A binder for this site on a Fis family transcriptional regulator from Paraburkholderia must deal with two kinds of chemistry at once. Charged side chains and backbone groups, which need polar partners once water is displaced, lie beside a loop rich in hydrophobic residues. The binder here is a nanobody, numbered sequentially along its chain rather than by an antibody scheme. All structures and binding effects described are computed predictions, not experimental measurements.

Target: MLDPYNIGVCAELEIIAGMPVSKKTVSSRKAVQSRQSKRLFLPLARENAEKVVLRCRMALESIRRGDGDRTAADLMASTLLLTTFLTEAGHGLLPMSLLEETERMLFDTLNTGVQTGVWVFAEPLIRSLMTVVNEHDRQLRETRLRVVIEASARLDRYIDRQKAGAA

Starting nanobody: EVQLQASGGGLVQPGGSLRLSCAASGIVSRIQAMSWYRQAPGKQREVVATIARSGRTNYQDSVEGRFTISRDMAKNTVYLQMNSLKPEDTAVYFCNAILRGDTITFYWGQGTQVTVSS

Here is the predicted structure of the unmutated complex.
């Protein structure tokens, strides 16, 4: 079973980290929300989308070279889930069957990694993840930021539900 | 199809040192990582140290700083230098190779006994 509290989801949230959180006063939150709401109709800034995708590609390359670790594996899991959530929200070009099979292969690999401490991916999984990362790149460049934020929030809720069920 | 031959175990006093060797033969070009595992009586086999194809190493917390995994590419051999040995390091040590293909395959060598006793 995939361990969702180990999924490296923070990369996209780190890029949004400058957004105000509910801790601020009502008037301060409204002013910050007004500035950020106009950006919600546009995709993530190109520079930020490129940073996220580069991190994903570097992680997959490290796995391909035989230098994968838990952090790289967790980033692949979060990327796959976000790609899947965006696809379910109507912003994907990959068949759901491809995403579902990739998830199955990845879960088996993550279970082996947790049990053995070794994070090696089989060739078919690496190829499928290359396709997923390419789709995620397109999604981030073309999907309005509001939709990406909603998918990220869905992933956070998914992770939280998995932690509660495991406890 | 990989075969692993482990050697170098023995009896040593606390604070002593041993060097384990694991020679790989067969289709060694597909090896993605080699590891040393150990199994103490009544305990589960646990990973001690790993060296990836890239040369990156990883260690169990209890041996970090005392054990060093290394390799000789020309001989297709991986070594475990064990320094400052403690009685709790007593175990059968196994080397392991991980191959990548359409699946992930594990190959195991025979165990070699390491005993740390006064």

At the outset, the binder's CDR2 meets the target's Gly66–Asp69 loop, while CDR3 lies across the Val118–Ala122 loop and reaches the neighboring helices. Each mutant is made from, and compared with, the working design, meaning the best so far. All mutations are in the binder.

The Ser54Lys + Gly101Ala + Thr103Val mutant is predicted to be a worse binder than the working design. In CDR2, Ser54 hydrogen-bonds to the target's Asp67, whereas lysine lies against Arg65 and Gly66, forming no salt bridge with the aspartate. In CDR3, Ala101 keeps the backbone hydrogen bond to the target's Glu123, and position 103 still only grazes Ala122. The loss cannot be assigned to any one mutation.

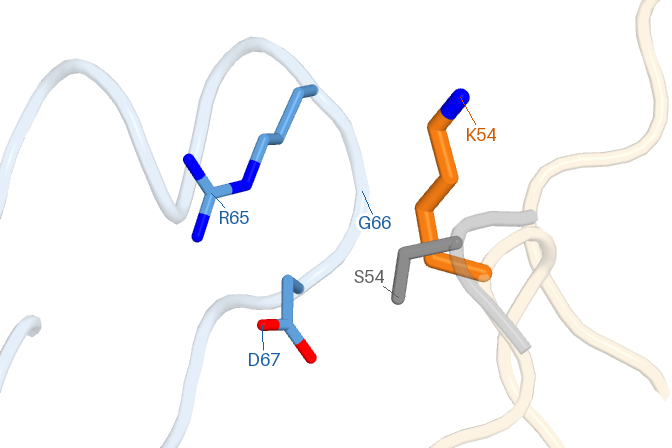
Ser54Lys beside the target's Arg65, Gly66 and Asp67, with the old side chain gray, the new one orange and target residues blue. The close-ups each come from a single predicted structure, whose polar contacts are dashed; only those that persist from model to model count as bonds in the text.

With Gln32Ala, the modeled interaction keeps about the same strength. Both glutamine and alanine at this CDR1 position rest on the target's Val120, so the amide appears dispensable. The binder's Arg100 and Phe106 lose some packing, at little apparent cost. With no gain, Gln32 stays.

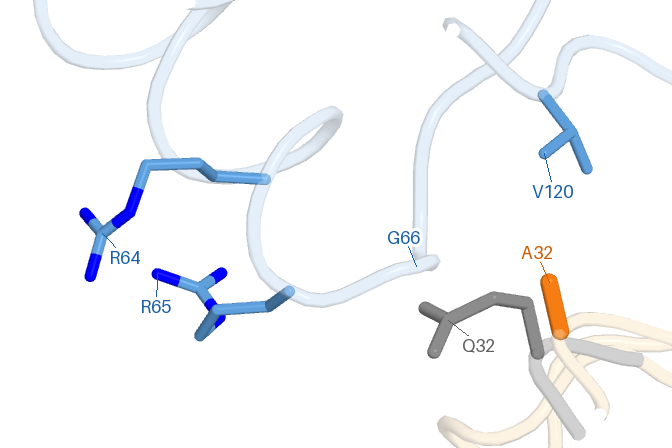
Gln32Ala with the target's Arg64, Arg65, Gly66 and Val120.

Modeling suggests that Arg53Ser + Ser54Gly + Gly101Asp costs the binder affinity. Previously, Arg53 brushed the target's Arg65 and Gly66, Ser54 bonded to Asp67, and Gly101 bonded to Glu123. The mutant cannot be placed reliably, so its contacts are unknown. An aspartate beside Glu123 could be repelled, but this combination does not isolate that effect.

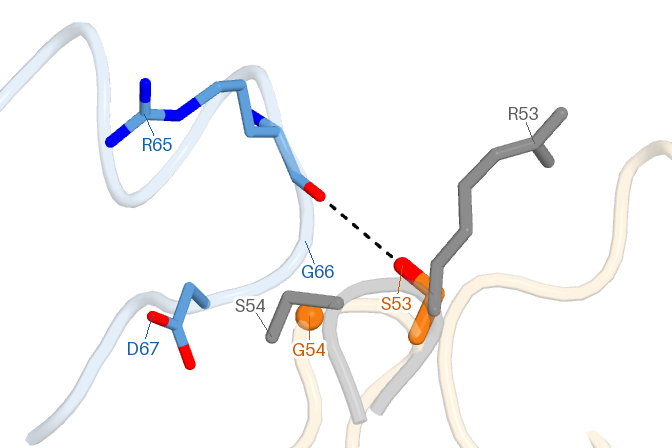
Ser54Gly and Arg53Ser with the target's Arg65, Gly66 and Asp67.

For Ile98Tyr, predicted affinity is diminished. This CDR3 isoleucine touches both Val118 and Val120 of the target, while tyrosine retains only Val118. The binder's Ala33 gains contact with Val118 and its Thr50 bonds to the backbone of Thr116, but Ile104 loses the target's Phe121. The large, flat ring probably fits the valine pair less well than a compact branched chain.

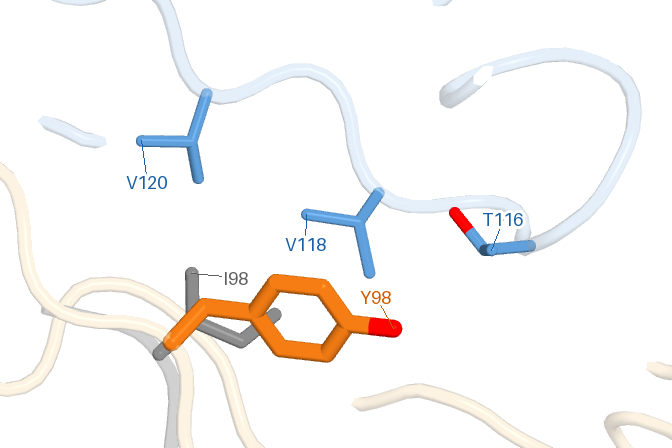
Ile98Tyr with the target's Thr116, Val118 and Val120.

The Arg53Lys + Arg56Gln + Ile98Leu mutant looks like a weaker binder in the model. Leu98 preserves contact with both target valines, and Lys53 gives up only a glancing touch. The larger change is in CDR2 at Arg56, which forms salt bridges with the target's Asp67 and Asp69 and a hydrogen bond to the Asp67 backbone. Neutral glutamine scarcely reaches Asp67. Lost charge pairing is a plausible cause, though it is not tested alone.

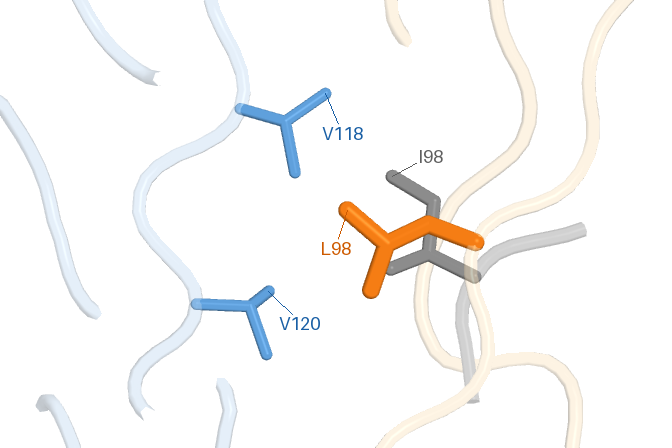
Ile98Leu with the target's Val118 and Val120.

The interaction made by Ser35Thr + Thr103Phe + Ile104Thr is predicted to lose a great deal of strength, and no dependable binding mode emerges. Ser35 and Thr103 were marginal to the interface, but Ile104 in CDR3 covered the target's Val120, Phe121 and Ala122. A hydroxyl on that nonpolar patch may be costly, as may the added bulk at 35 or 103.

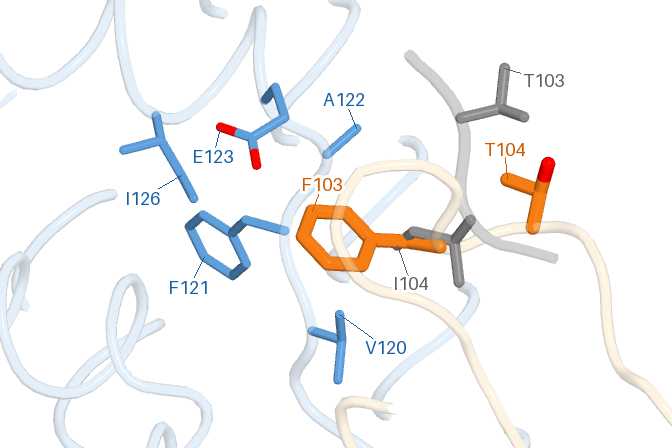
Thr103Phe and Ile104Thr, laid onto the earlier design's pose, with the target's Val120, Phe121, Ala122, Glu123 and Ile126.

Modeling indicates a large loss of affinity upon Ser35Ala + Arg56Ile + Arg100Ala, again leaving the binder's position uncertain. Besides the aspartate pairing of Arg56, this mutant removes the most extensively connected side chain in CDR3. Arg100 hydrogen-bonds to the backbone of the target's Ile63 and Arg64, pairs with Glu123, and lies along Val120, Phe121, Ala122 and Ile126. Losing both arginines probably matters more than altering the peripheral Ser35.

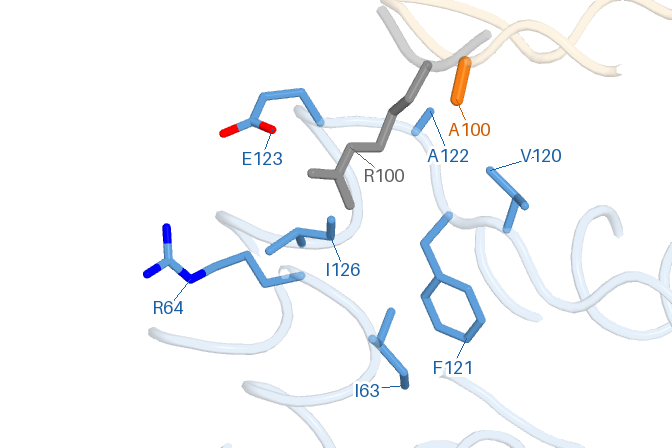
Arg100Ala with the target's Ile63, Arg64, Val120, Phe121, Ala122, Glu123 and Ile126.

For Ser54Gly alone, predicted affinity improves. The serine's hydrogen bond to the target's Asp67 gives way to a bond between the backbones of Gly54 and the target's Gly66. Glycine's small size and conformational freedom may let the two loops approach more closely. This mutant becomes the working design, and it shows that a helpful mutation can be hidden in an unfavorable combination, as this one was with Arg53Ser + Gly101Asp.

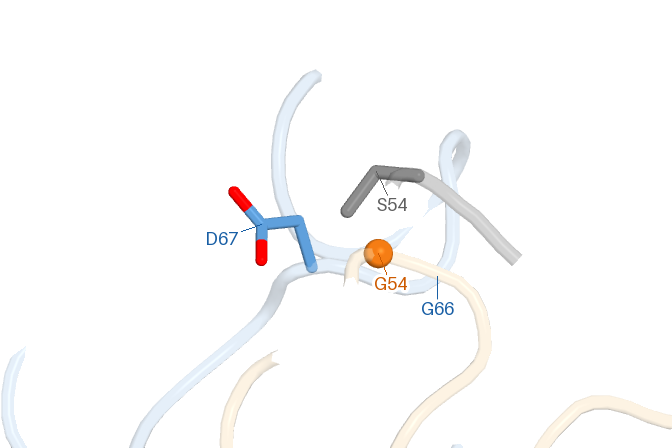
Ser54Gly with the target's Gly66 and Asp67.

The Ser35Gly + Leu99Ala + Ile104Val mutant is expected to bind better than the working design. Positions 35 and 99 make no lasting target contact before or after, and Val104 covers the target's Val120, Phe121 and Ala122 just as isoleucine did. The contacts therefore do not explain the gain, and no single mutation can claim it. All three are carried forward.

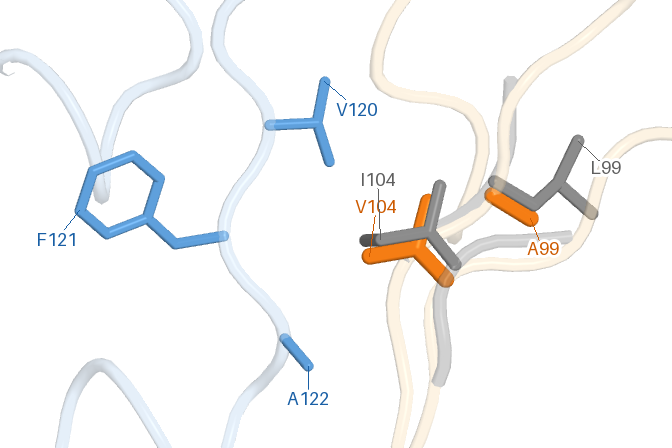
Ile104Val and Leu99Ala with the target's Val120, Phe121 and Ala122.

With Val104Gln, the computed interaction loses strength. Glutamine keeps contact with the target's Val120 and adds a hydrogen bond to its backbone, but abandons Phe121 and Ala122. The binder's Arg100 also trades packing on Phe121 for a bond to its backbone. The new hydrogen bonds apparently fail to repay the lost nonpolar contact, so Val104 stays.

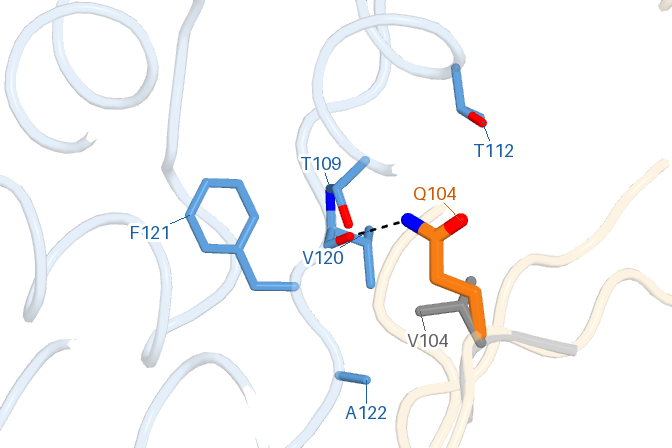
Val104Gln with the target's Thr109, Thr112, Val120, Phe121 and Ala122.

Modeling suggests that Arg100Ile sharply reduces affinity. Isoleucine touches only the target's Val120, forfeiting the backbone bonds to Ile63 and Arg64, the salt bridge to Glu123 and the broad packing around them. The binder's Asp102 also ends up near the like-charged Glu123. This single mutation isolates the value of the arginine, which seems to lie in combining a long aliphatic stem with a charged, hydrogen-donating tip.

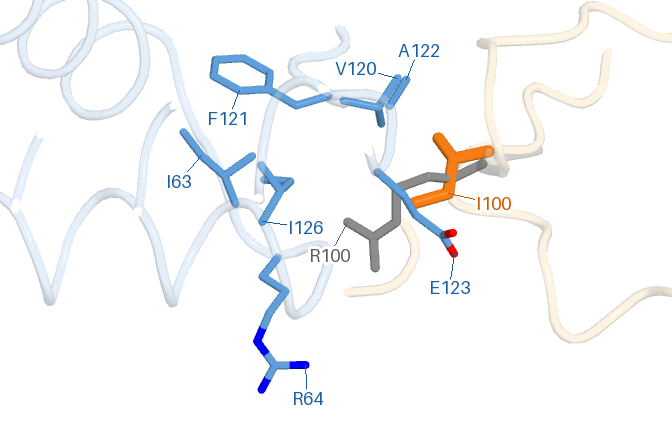
Arg100Ile with the target's Ile63, Arg64, Val120, Phe121, Ala122, Glu123 and Ile126.

For Gly101Pro, predicted affinity is greatly diminished. The backbone hydrogen bond to the target's Glu123 survives, but the adjacent Arg100 loses its bond to Ile63 and its packing on Arg64 and Phe121. Proline restricts the backbone and may thereby shift its neighbor out of place.

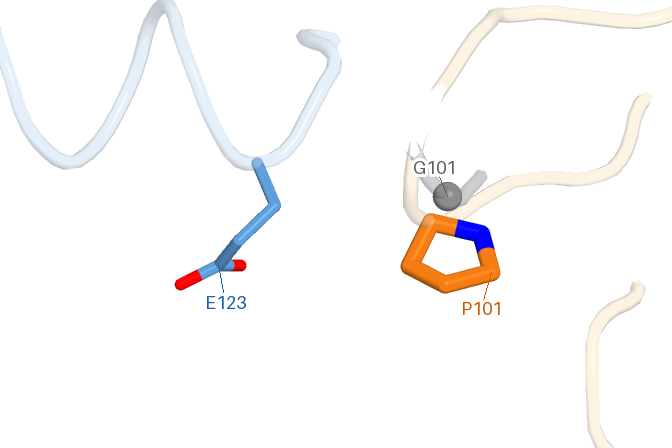
Gly101Pro with the target's Glu123.

The Gly101Leu mutant looks like a poorer binder in the model. Again the backbone bond to the target's Glu123 remains while the binder's Arg100 changes, here losing its salt bridge and exchanging packing on Phe121 for a backbone hydrogen bond. Every mutant that replaces Gly101 fares worse, suggesting that this part of CDR3 needs a conformation most accessible to glycine.

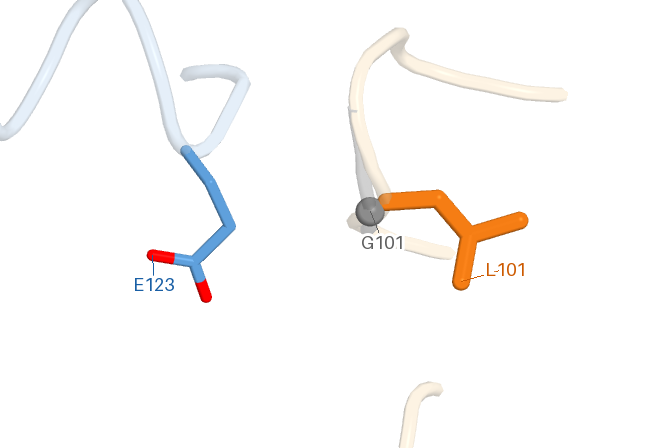
Gly101Leu with the target's Glu123.

The interaction made by Gly54Tyr is predicted to weaken. Tyrosine rests against the target's Arg65, but the backbone bond to Gly66 disappears. Together with the earlier lysine, which also reached Arg65, this suggests that bulk here hinders a close meeting of the loops. Gly54 is retained.

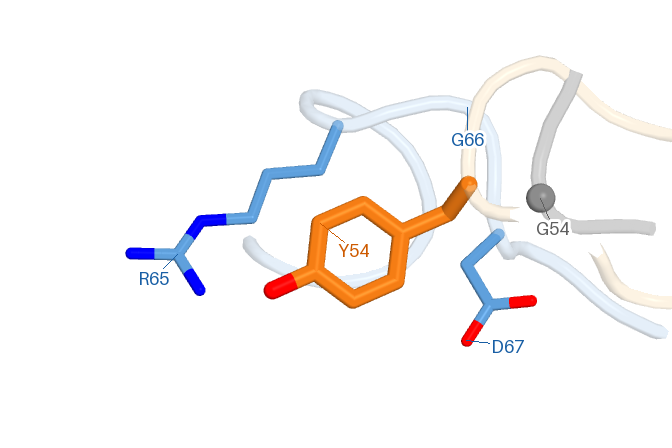
Gly54Tyr with the target's Arg65, Gly66 and Asp67.

Modeling suggests that the binder gains affinity upon Ala52Asn. Alanine at this CDR2 position only skims the target's Gly66, whereas asparagine hydrogen-bonds to the backbones of Gly66 and Gly68, and the binder's Arg53 now settles against Gly66. Glycines leave their peptide groups accessible, which probably makes this loop a good partner for a short amide. The mutation is kept.

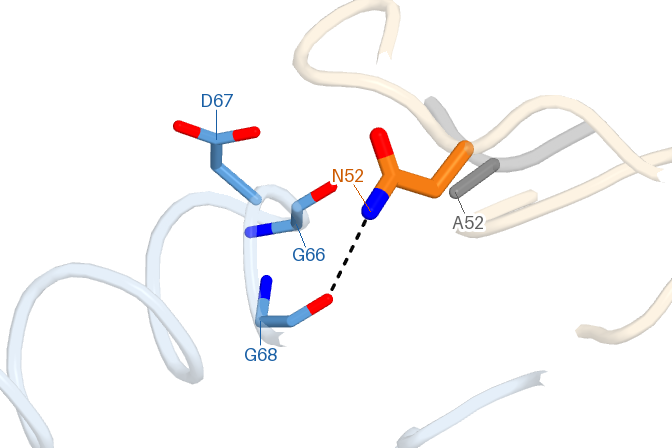
Ala52Asn with the target's Gly66, Asp67 and Gly68.

The best design overall thus carries Ser35Gly + Ala52Asn + Ser54Gly + Leu99Ala + Ile104Val. It is predicted to bind far better than the starting nanobody, and its interface is modeled with confidence.

Final nanobody: EVQLQASGGGLVQPGGSLRLSCAASGIVSRIQAMGWYRQAPGKQREVVATINRGGRTNYQDSVEGRFTISRDMAKNTVYLQMNSLKPEDTAVYFCNAIARGDTVTFYWGQGTQVTVSS

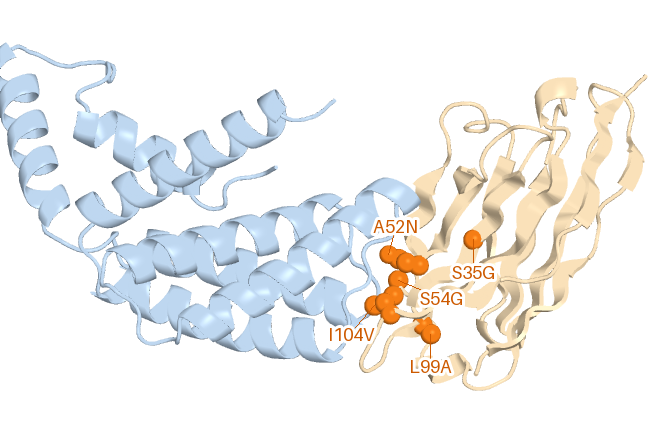
The final complex, with the target pale blue, the binder pale orange and side chains that differ from the start shown as orange spheres.

The predictions favor a binder that engages both target loops, each with its own chemistry. Against the target's Gly66–Asp69 loop, they favor a short amide at binder position 52 and glycine at 54 for backbone hydrogen bonding. Arg56 supplies a positive charge for the two aspartates, although it is only ever changed in combination. Against the target's Val118–Ala122 loop, they favor compact, branched hydrophobic side chains, Ile98 and Val104, while position 32 tolerates alanine.

The clearest anchor is the binder's Arg100, with Gly101 beside it. In the final model this arginine keeps its packing and its bonds to the backbone of the target's Ile63 and Arg64, even though the Glu123 salt bridge is no longer seen. The changes to avoid, according to the predictions, are replacing either of these two residues, adding bulk at 54, placing an aromatic ring at 98, or making 104 polar.